Editing a nanobody against a PadR transcription regulator

The binder covers a patch of helix, strand and loop on the target, a transcription regulator PadR N-terminal domain-containing protein from Bacillota. The patch mixes charged side chains with nonpolar ones. All structures and outcomes here come from computation, so each change in binding is a prediction and not a measurement.

Target sequence: MARKRLETLTEQMFYVLLSLREERHGYGIMQAITELTGGRVSVGAGTLYALLERFEKDGLIRRTRTEDNRKYYILMPEGERTLQNEYERIKKQAADMERVLQKEEEL

Starting nanobody: QVQLVESGGGLVQAGGSLRLSCAASGFTFSIQLMYWYRQAPGKEREWVAAIAARSGGAEYADSVKGRFTISRDNAKNTVYLQMNSLKPEDTAVYYCYVVIEKEYWGQGTQVTVSA

The two are predicted to dock like this:
């Protein structure tokens, strides 16, 4: 029986998974997201560690090593699939909105 | 067209070593996480190793940690699996794997470890 899967990601979930396409520890994840988005998206430590725990339990990420009391993580195939599925969903929404806007310009 | 072609499998005695290669084409290899899976007779495919695109950060299934090493050469679009101290339970077809817009599998290479 297939396990229940997330259908969509929150913005914070999306960026945490995206950042873990490289091996990172918690602070490194927060820094990577801030840098990538120019500060538009931020993830507080409490939220981050709750998401990491959930993602690890769901098999989306895996803890790789501990160095200087920092836990490092990397994206697993299930996490990459989840991320890619969300990307496709977002692209479809953007295309639909563009179609509506073009139709309104024709009126 | 995404292609993954594994090579380097064979028959080896327990305690021996093999190095697997996976030649990749049809996508931007240098930005993709790459994975190895294996499937033993009568079992489901299981994840073996992962390697990050730039940092080379790697992770392994508990059953192979300390014996297997994943590596990559982005100039050659190739990912490797060095398998040392091989055991009969490592006998399987080994697959290279990537997720882009969808998942892609290689055709696999057979590794057989005799007692």

Residues are numbered sequentially along each chain, not by an antibody scheme. The nanobody's CDR1 loop meets the target's R21 and I74 to P77, CDR2 meets E22, R62 and T64, and CDR3 meets P77, E80 and R81. Each step edits the best design so far and is compared with it. Edited residues always belong to the binder, and the residues they touch to the target.

What does I51→V + Y97→F do? I51 in CDR2 only grazes I74, while Y97 in CDR3 rests on P77 and hydrogen-bonds to R81. The pair is strongly disfavored by the calculation and is dropped. V51 makes no stable contact, and F97 keeps P77 but has no hydroxyl to offer R81. That lost bond is a plausible cost, though the edits are not tested apart.

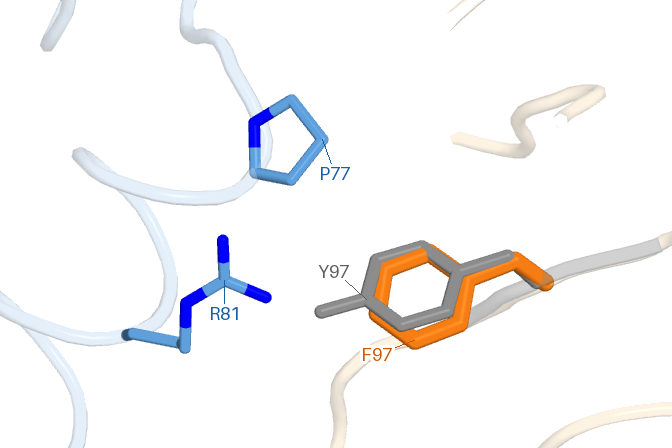
Y97→F beside the target's P77 and R81, with the old side chain gray, the new one orange and target residues blue, as in all the close-ups. Each close-up shows one of several predicted models, with close polar atoms joined by dashes; only those that persist from model to model count as bonds in the text.

How does S55→Q + V99→T fare? S55 in CDR2 hydrogen-bonds to E22 through both backbone and side chain, and V99 in CDR3 lies against E80 and R81. The calculation strongly disfavors the change. No reliable pose emerges, so there are no new contacts to read. Glutamine may be too long for the serine's place, or threonine too polar for the valine's.

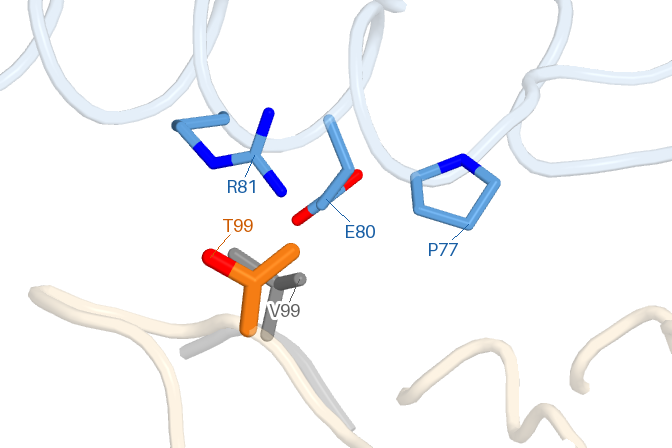
V99→T with the target's P77, E80 and R81.

What comes of L33→M + G56→S? L33 in CDR1 nestles against R21, I74 and L75, while G56 in CDR2 has no lasting contact. This pair is favored by the calculation and becomes the best design so far. M33 touches the same residues, S56 still has no steady partner, and the binder's E103 now also leans on R81. Flexible methionine may fit the site more comfortably, but the contacts do not clearly explain the gain.

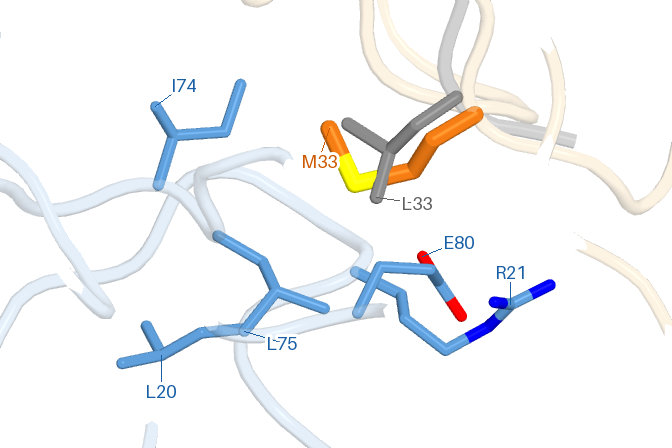
L33→M among the target's L20, R21, I74, L75 and E80.

Where does A53→R + V99→I lead? A53 in CDR2 brushes R21 and E22, and V99 now lies along E80, R81 and Q84. The result is disfavored by the calculation. R53 forms a salt bridge with E22 but brings its positive charge near the target's R21 and R24, which may offset the attraction. I99 loses Q84, and the binder's Y35 loses its hydrogen bond to the L75 backbone. The binder's A52 and E103 also stop packing against E22 and R81, respectively.

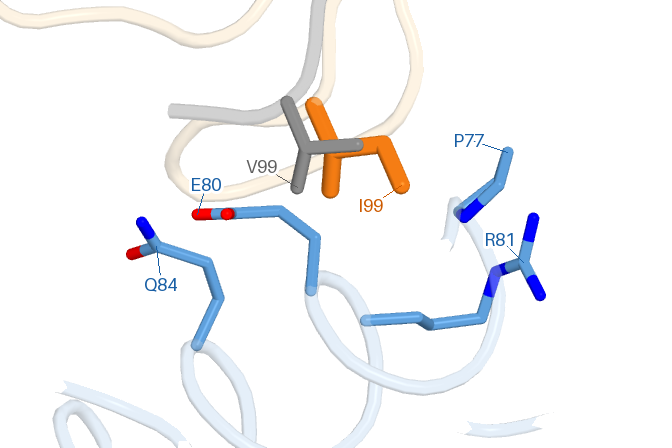
V99→I with the target's P77, E80, R81 and Q84.

What about Y35→F + G57→D + V99→L? Y35 in CDR1 hydrogen-bonds to the backbone of L75 and covers M76 and P77. G57 in CDR2 skims E23 and I74, and V99 touches E80, R81 and Q84. The calculation disfavors this set. F35 and L99 preserve the packing at their positions, but phenylalanine cannot bond to L75, and D57 presses a negative charge against E23. Either the missing bond or the repulsion could account for the decline.

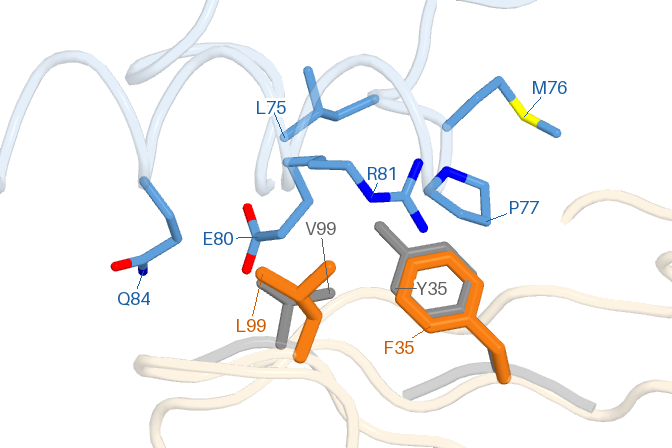
Y35→F and V99→L with the target's L75, M76, P77, E80, R81 and Q84.

How does the design respond to M33→L + Y97→M? M33 sits against R21, I74 and L75, and Y97 hydrogen-bonds to R81. The combination is heavily disfavored by the calculation. L33 keeps the same neighbors, while M97 touches P77 and makes no bond to R81. Hydrogen bonds from the binder's Q32 to R21 and from its Y60 backbone to the target's R62 also disappear. Nonpolar contact at position 97 seems a poor substitute for the hydroxyl, although reverting position 33 may contribute.

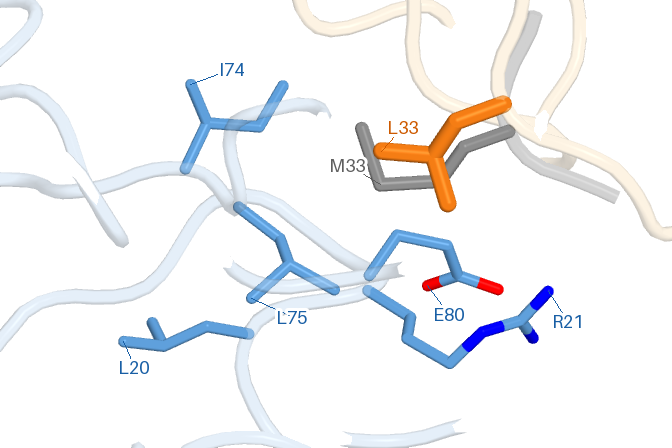
M33→L among the target's L20, R21, I74, L75 and E80.

What happens with Q32→D + E59→Q? Q32 in CDR1 hydrogen-bonds to R21. E59 in CDR2 lies against the target's R62 and T64 and forms a salt bridge with R62. The calculation strongly disfavors the pair, and the binder has no dependable placement. Neutral glutamine cannot make that salt bridge, and aspartate, despite a charge that complements R21, may be too short to reach it. Both explanations remain guesses.

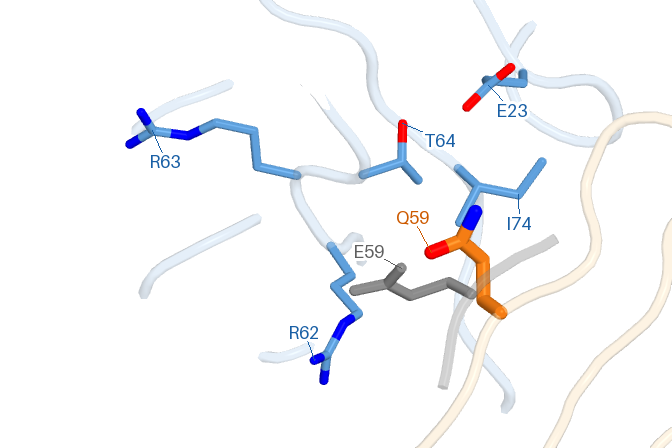
E59→Q with the target's E23, R62, R63, T64 and I74.

What is the effect of Y35→P + Y97→K + E103→D? Y35 engages L75, M76 and P77, Y97 bonds to R81, and E103 in CDR3 forms a salt bridge with that same arginine. Together the edits are strongly disfavored by the calculation. P35 retains only P77, K97 sets a like charge beside R81, and the shorter D103 hardly reaches it. The binder's M33 shifts from R21 and I74 toward M76, P77 and E80, and its Q32 lets go of R21. The interface appears to slip when these supports go together.

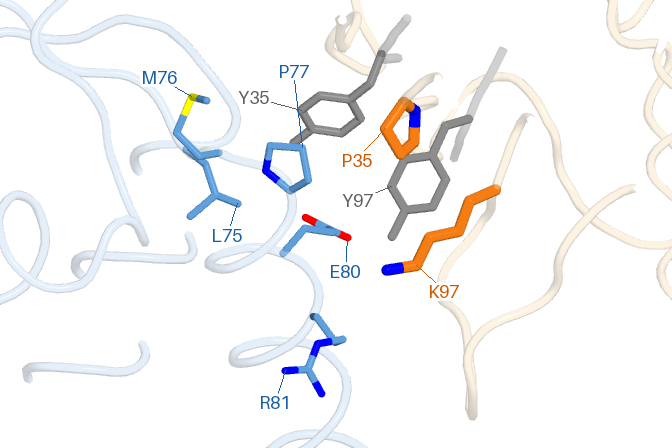
Y35→P and Y97→K with the target's L75, M76, P77, E80 and R81.

How does I31→T + M33→L + A52→F turn out? I31 in CDR1 bonds to R21 through its backbone, M33 touches R21, I74 and L75, and A52 in CDR2 rests on E22. This set is sharply disfavored by the calculation, with no trustworthy pose. Leucine at 33 is compatible with the starting pose, so suspicion falls more on the other edits, especially a bulky ring in the space of an alanine.

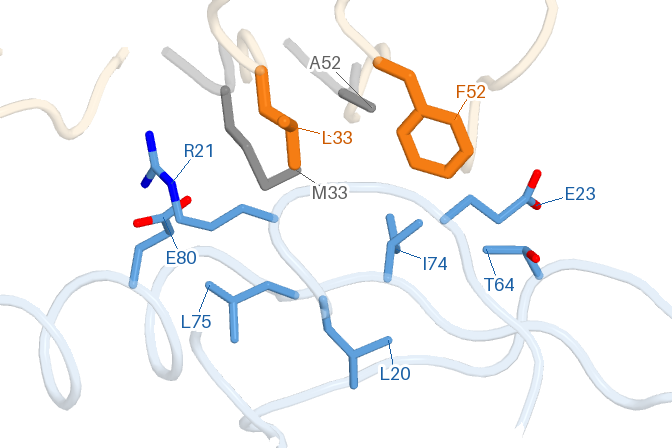
M33→L and A52→F with the target's L20, R21, E23, T64, I74, L75 and E80.

What follows from I31→F + A58→N? I31 contributes its backbone bond to R21, and A58 in CDR2 lightly touches T64 and I74. The calculation neither favors nor disfavors the pair to any clear degree, so it is not carried forward. F31 keeps the bond and N58 remains peripheral. A contact made through the backbone can plausibly survive quite different side chains.

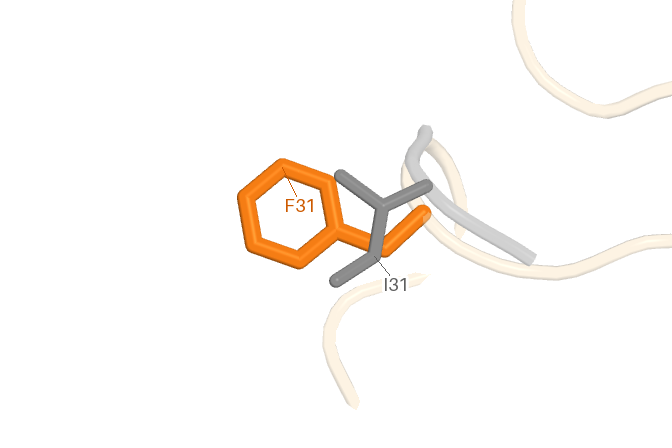
I31→F, with no target residue near enough to be drawn.

How is Y35→F + Y97→L received? The binder's Y35 bonds to the L75 backbone and covers M76 and P77, while Y97 bonds to R81. The calculation disfavors this pair by a wide margin. F35 still covers M76 and P77 and L97 touches P77, but both hydrogen bonds are gone, as is the one from the binder's Y60 to R62. This again suggests that the tyrosines supply more than bulk.

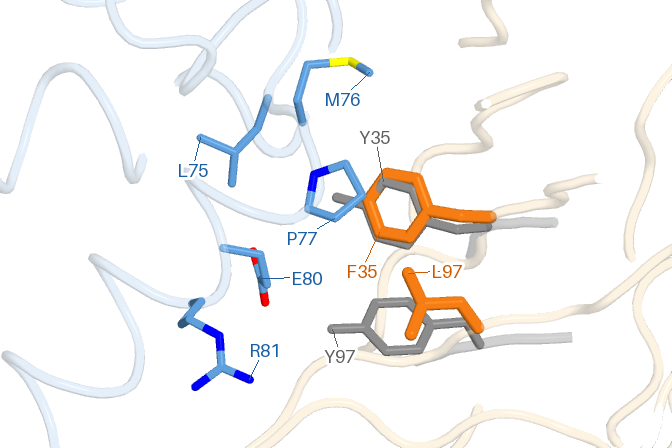
Y35→F and Y97→L with the target's L75, M76, P77, E80 and R81.

What does Y35→K + R54→K bring? Y35 sits on M76 and P77 and bonds to L75, and R54 in CDR2 bonds to E22 through its backbone. The variant is strongly disfavored by the calculation, and its position on the target is uncertain. Arginine to lysine is a conservative swap, so the likelier difficulty is a charged chain replacing the ring on a nonpolar surface.

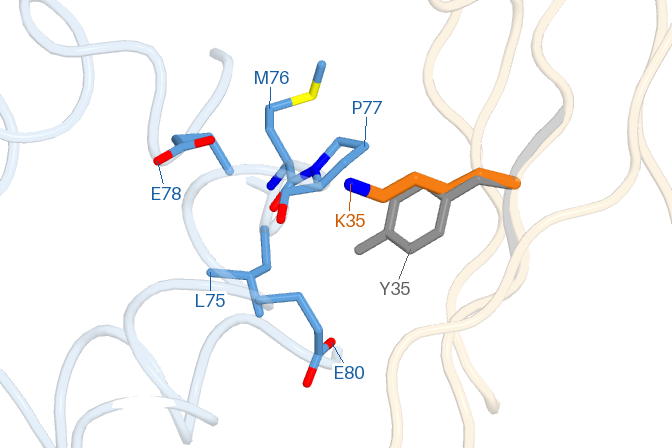
Y35→K, with the variant laid onto the earlier design's pose, beside the target's L75, M76, P77, E78 and E80.

Where does M33→L + I100→V leave the design? M33 contacts R21, I74 and L75, while I100 in CDR3 just grazes Q84. The calculation disfavors the pair. V100 gains a backbone hydrogen bond to Q84, but L33 misses I74, the binder's Y60 loses its bond to R62, and its E103 packs less against R81. This fits a preference for methionine at 33 without proving one.

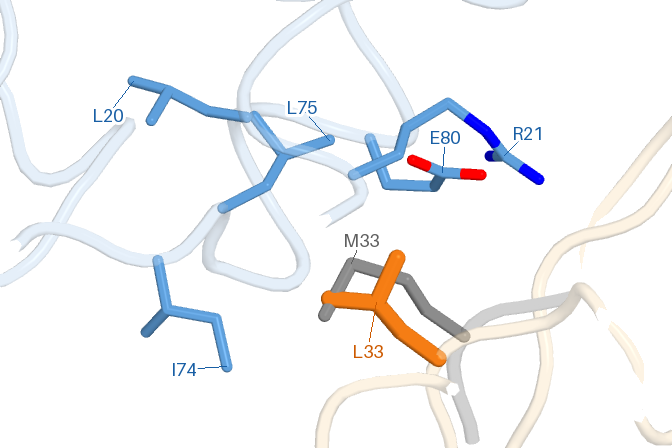
M33→L with the target's L20, R21, I74, L75 and E80.

What happens after A58→G + E103→M? A58 is only in glancing contact with T64 and I74, whereas E103 lies against R81 and pairs with its charge. The edits are heavily disfavored by the calculation, and no convincing pose remains. Methionine cannot form the salt bridge, which is a likely cost, though glycine could also loosen CDR2.

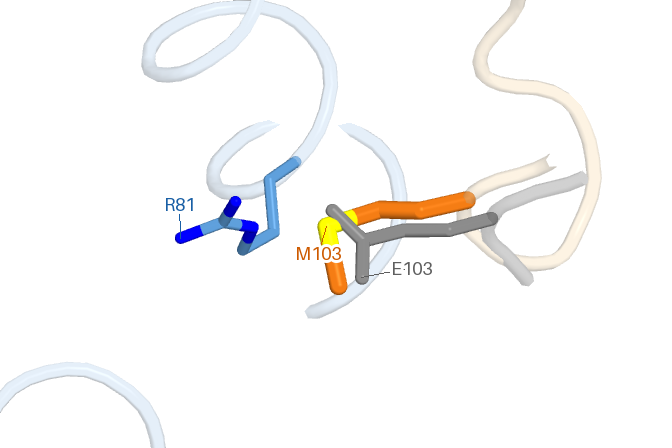
E103→M beside the target's R81.

How does I31→R + Y35→W compare? I31 has its backbone bond to R21, and Y35 has its bond to L75 and its seat on M76 and P77. The calculation strongly disfavors this variant. R31 retains the backbone bond. W35 spreads over M76, P77 and E80 but makes no bond to L75, and the binder's Y60 loses its bond to R62. A larger ring apparently does not make up for the hydroxyl, although the added charge at 31 may also matter.

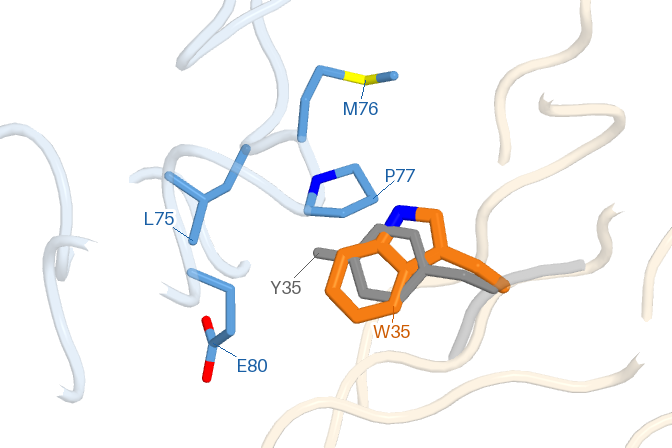
Y35→W with the target's L75, M76, P77 and E80.

What results from R54→S + E101→G? R54 bonds to E22 through its backbone alone, and E101 in CDR3 skims Q84 and E88. The pair is favored by the calculation and is carried forward. S54 keeps the backbone bond and adds one from its hydroxyl to E22, while the backbones of the binder's G101 and V99 now bond to Q84. Serine seems well sized for this glutamate, and glycine may let CDR3 settle closer while removing an acid near E88. Their separate shares are unknown.

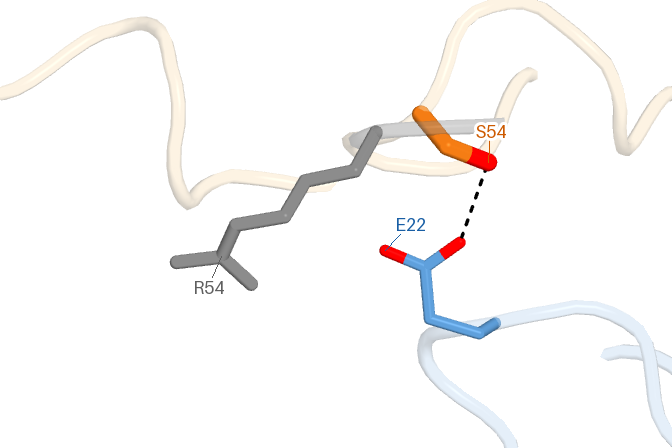
R54→S beside the target's E22.

What does I31→V + A52→T + A53→P change? I31 bonds to R21 by its backbone, A52 rests on E22, and A53 brushes both. The calculation favors this set, and it is kept. V31 preserves the backbone bond, T52 fits against R21, E22 and I74 and hydrogen-bonds to E22, and P53 lies on E22. The binder's S56 now bonds to E22 and the backbone of E23, and its E59 reaches I74 as M33 leaves it. Threonine probably fills space while adding a hydroxyl, and proline may steady the loop, but no edit is isolated.

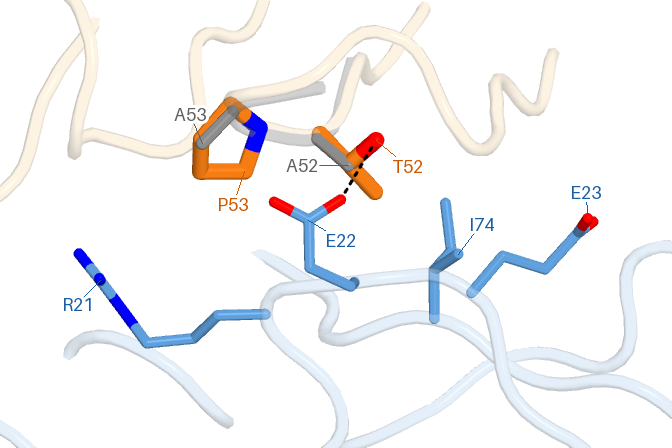
A52→T and A53→P with the target's R21, E22, E23 and I74.

The best design overall carries I31→V + L33→M + A52→T + A53→P + R54→S + G56→S + E101→G. It is strongly favored over the start by the calculation, and its interface is predicted with confidence.

Final nanobody: QVQLVESGGGLVQAGGSLRLSCAASGFTFSVQMMYWYRQAPGKEREWVAAITPSSSGAEYADSVKGRFTISRDNAKNTVYLQMNSLKPEDTAVYYCYVVIGKEYWGQGTQVTVSA

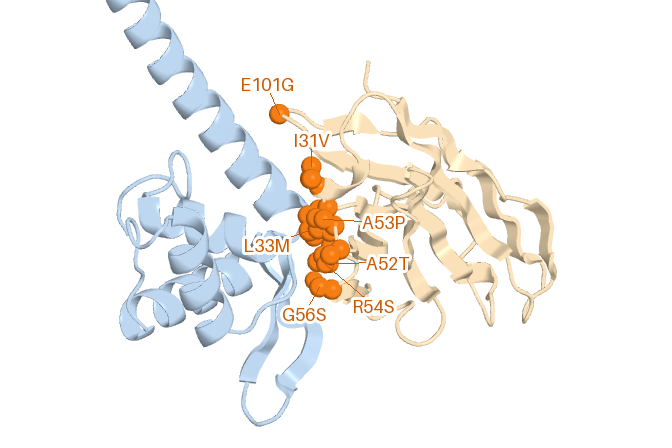
The whole final complex, with the target pale blue, the binder pale orange and the side chains that differ from the start as orange spheres.

What does this target want from a binder? Around the target's E22 and E23, the predictions favor small hydroxyl-bearing side chains at binder positions 52, 54 and 56, with proline at 53. The target's R21 is met by glutamine at 32, methionine at 33 and the backbone of 31, whose side chain can vary. Over the target's L75 to P77, they favor tyrosine at 35, offering both a ring and a hydroxyl, backed by the framework's Y37 and W47.

The target's arginines suit acidic and hydrogen-bonding partners: the binder's E59 and D62 for R62, and its Y97 and E103 for R81. Valine at 99 and glycine at 101 accompany backbone bonds to Q84. Because the edits come in groups, these preferences are inferences. On that footing, the predictions argue against replacing the tyrosines at 35 and 97, neutralizing 59 or 103, putting a large ring at 52, or setting like charges beside the target's R21, E23 or R81.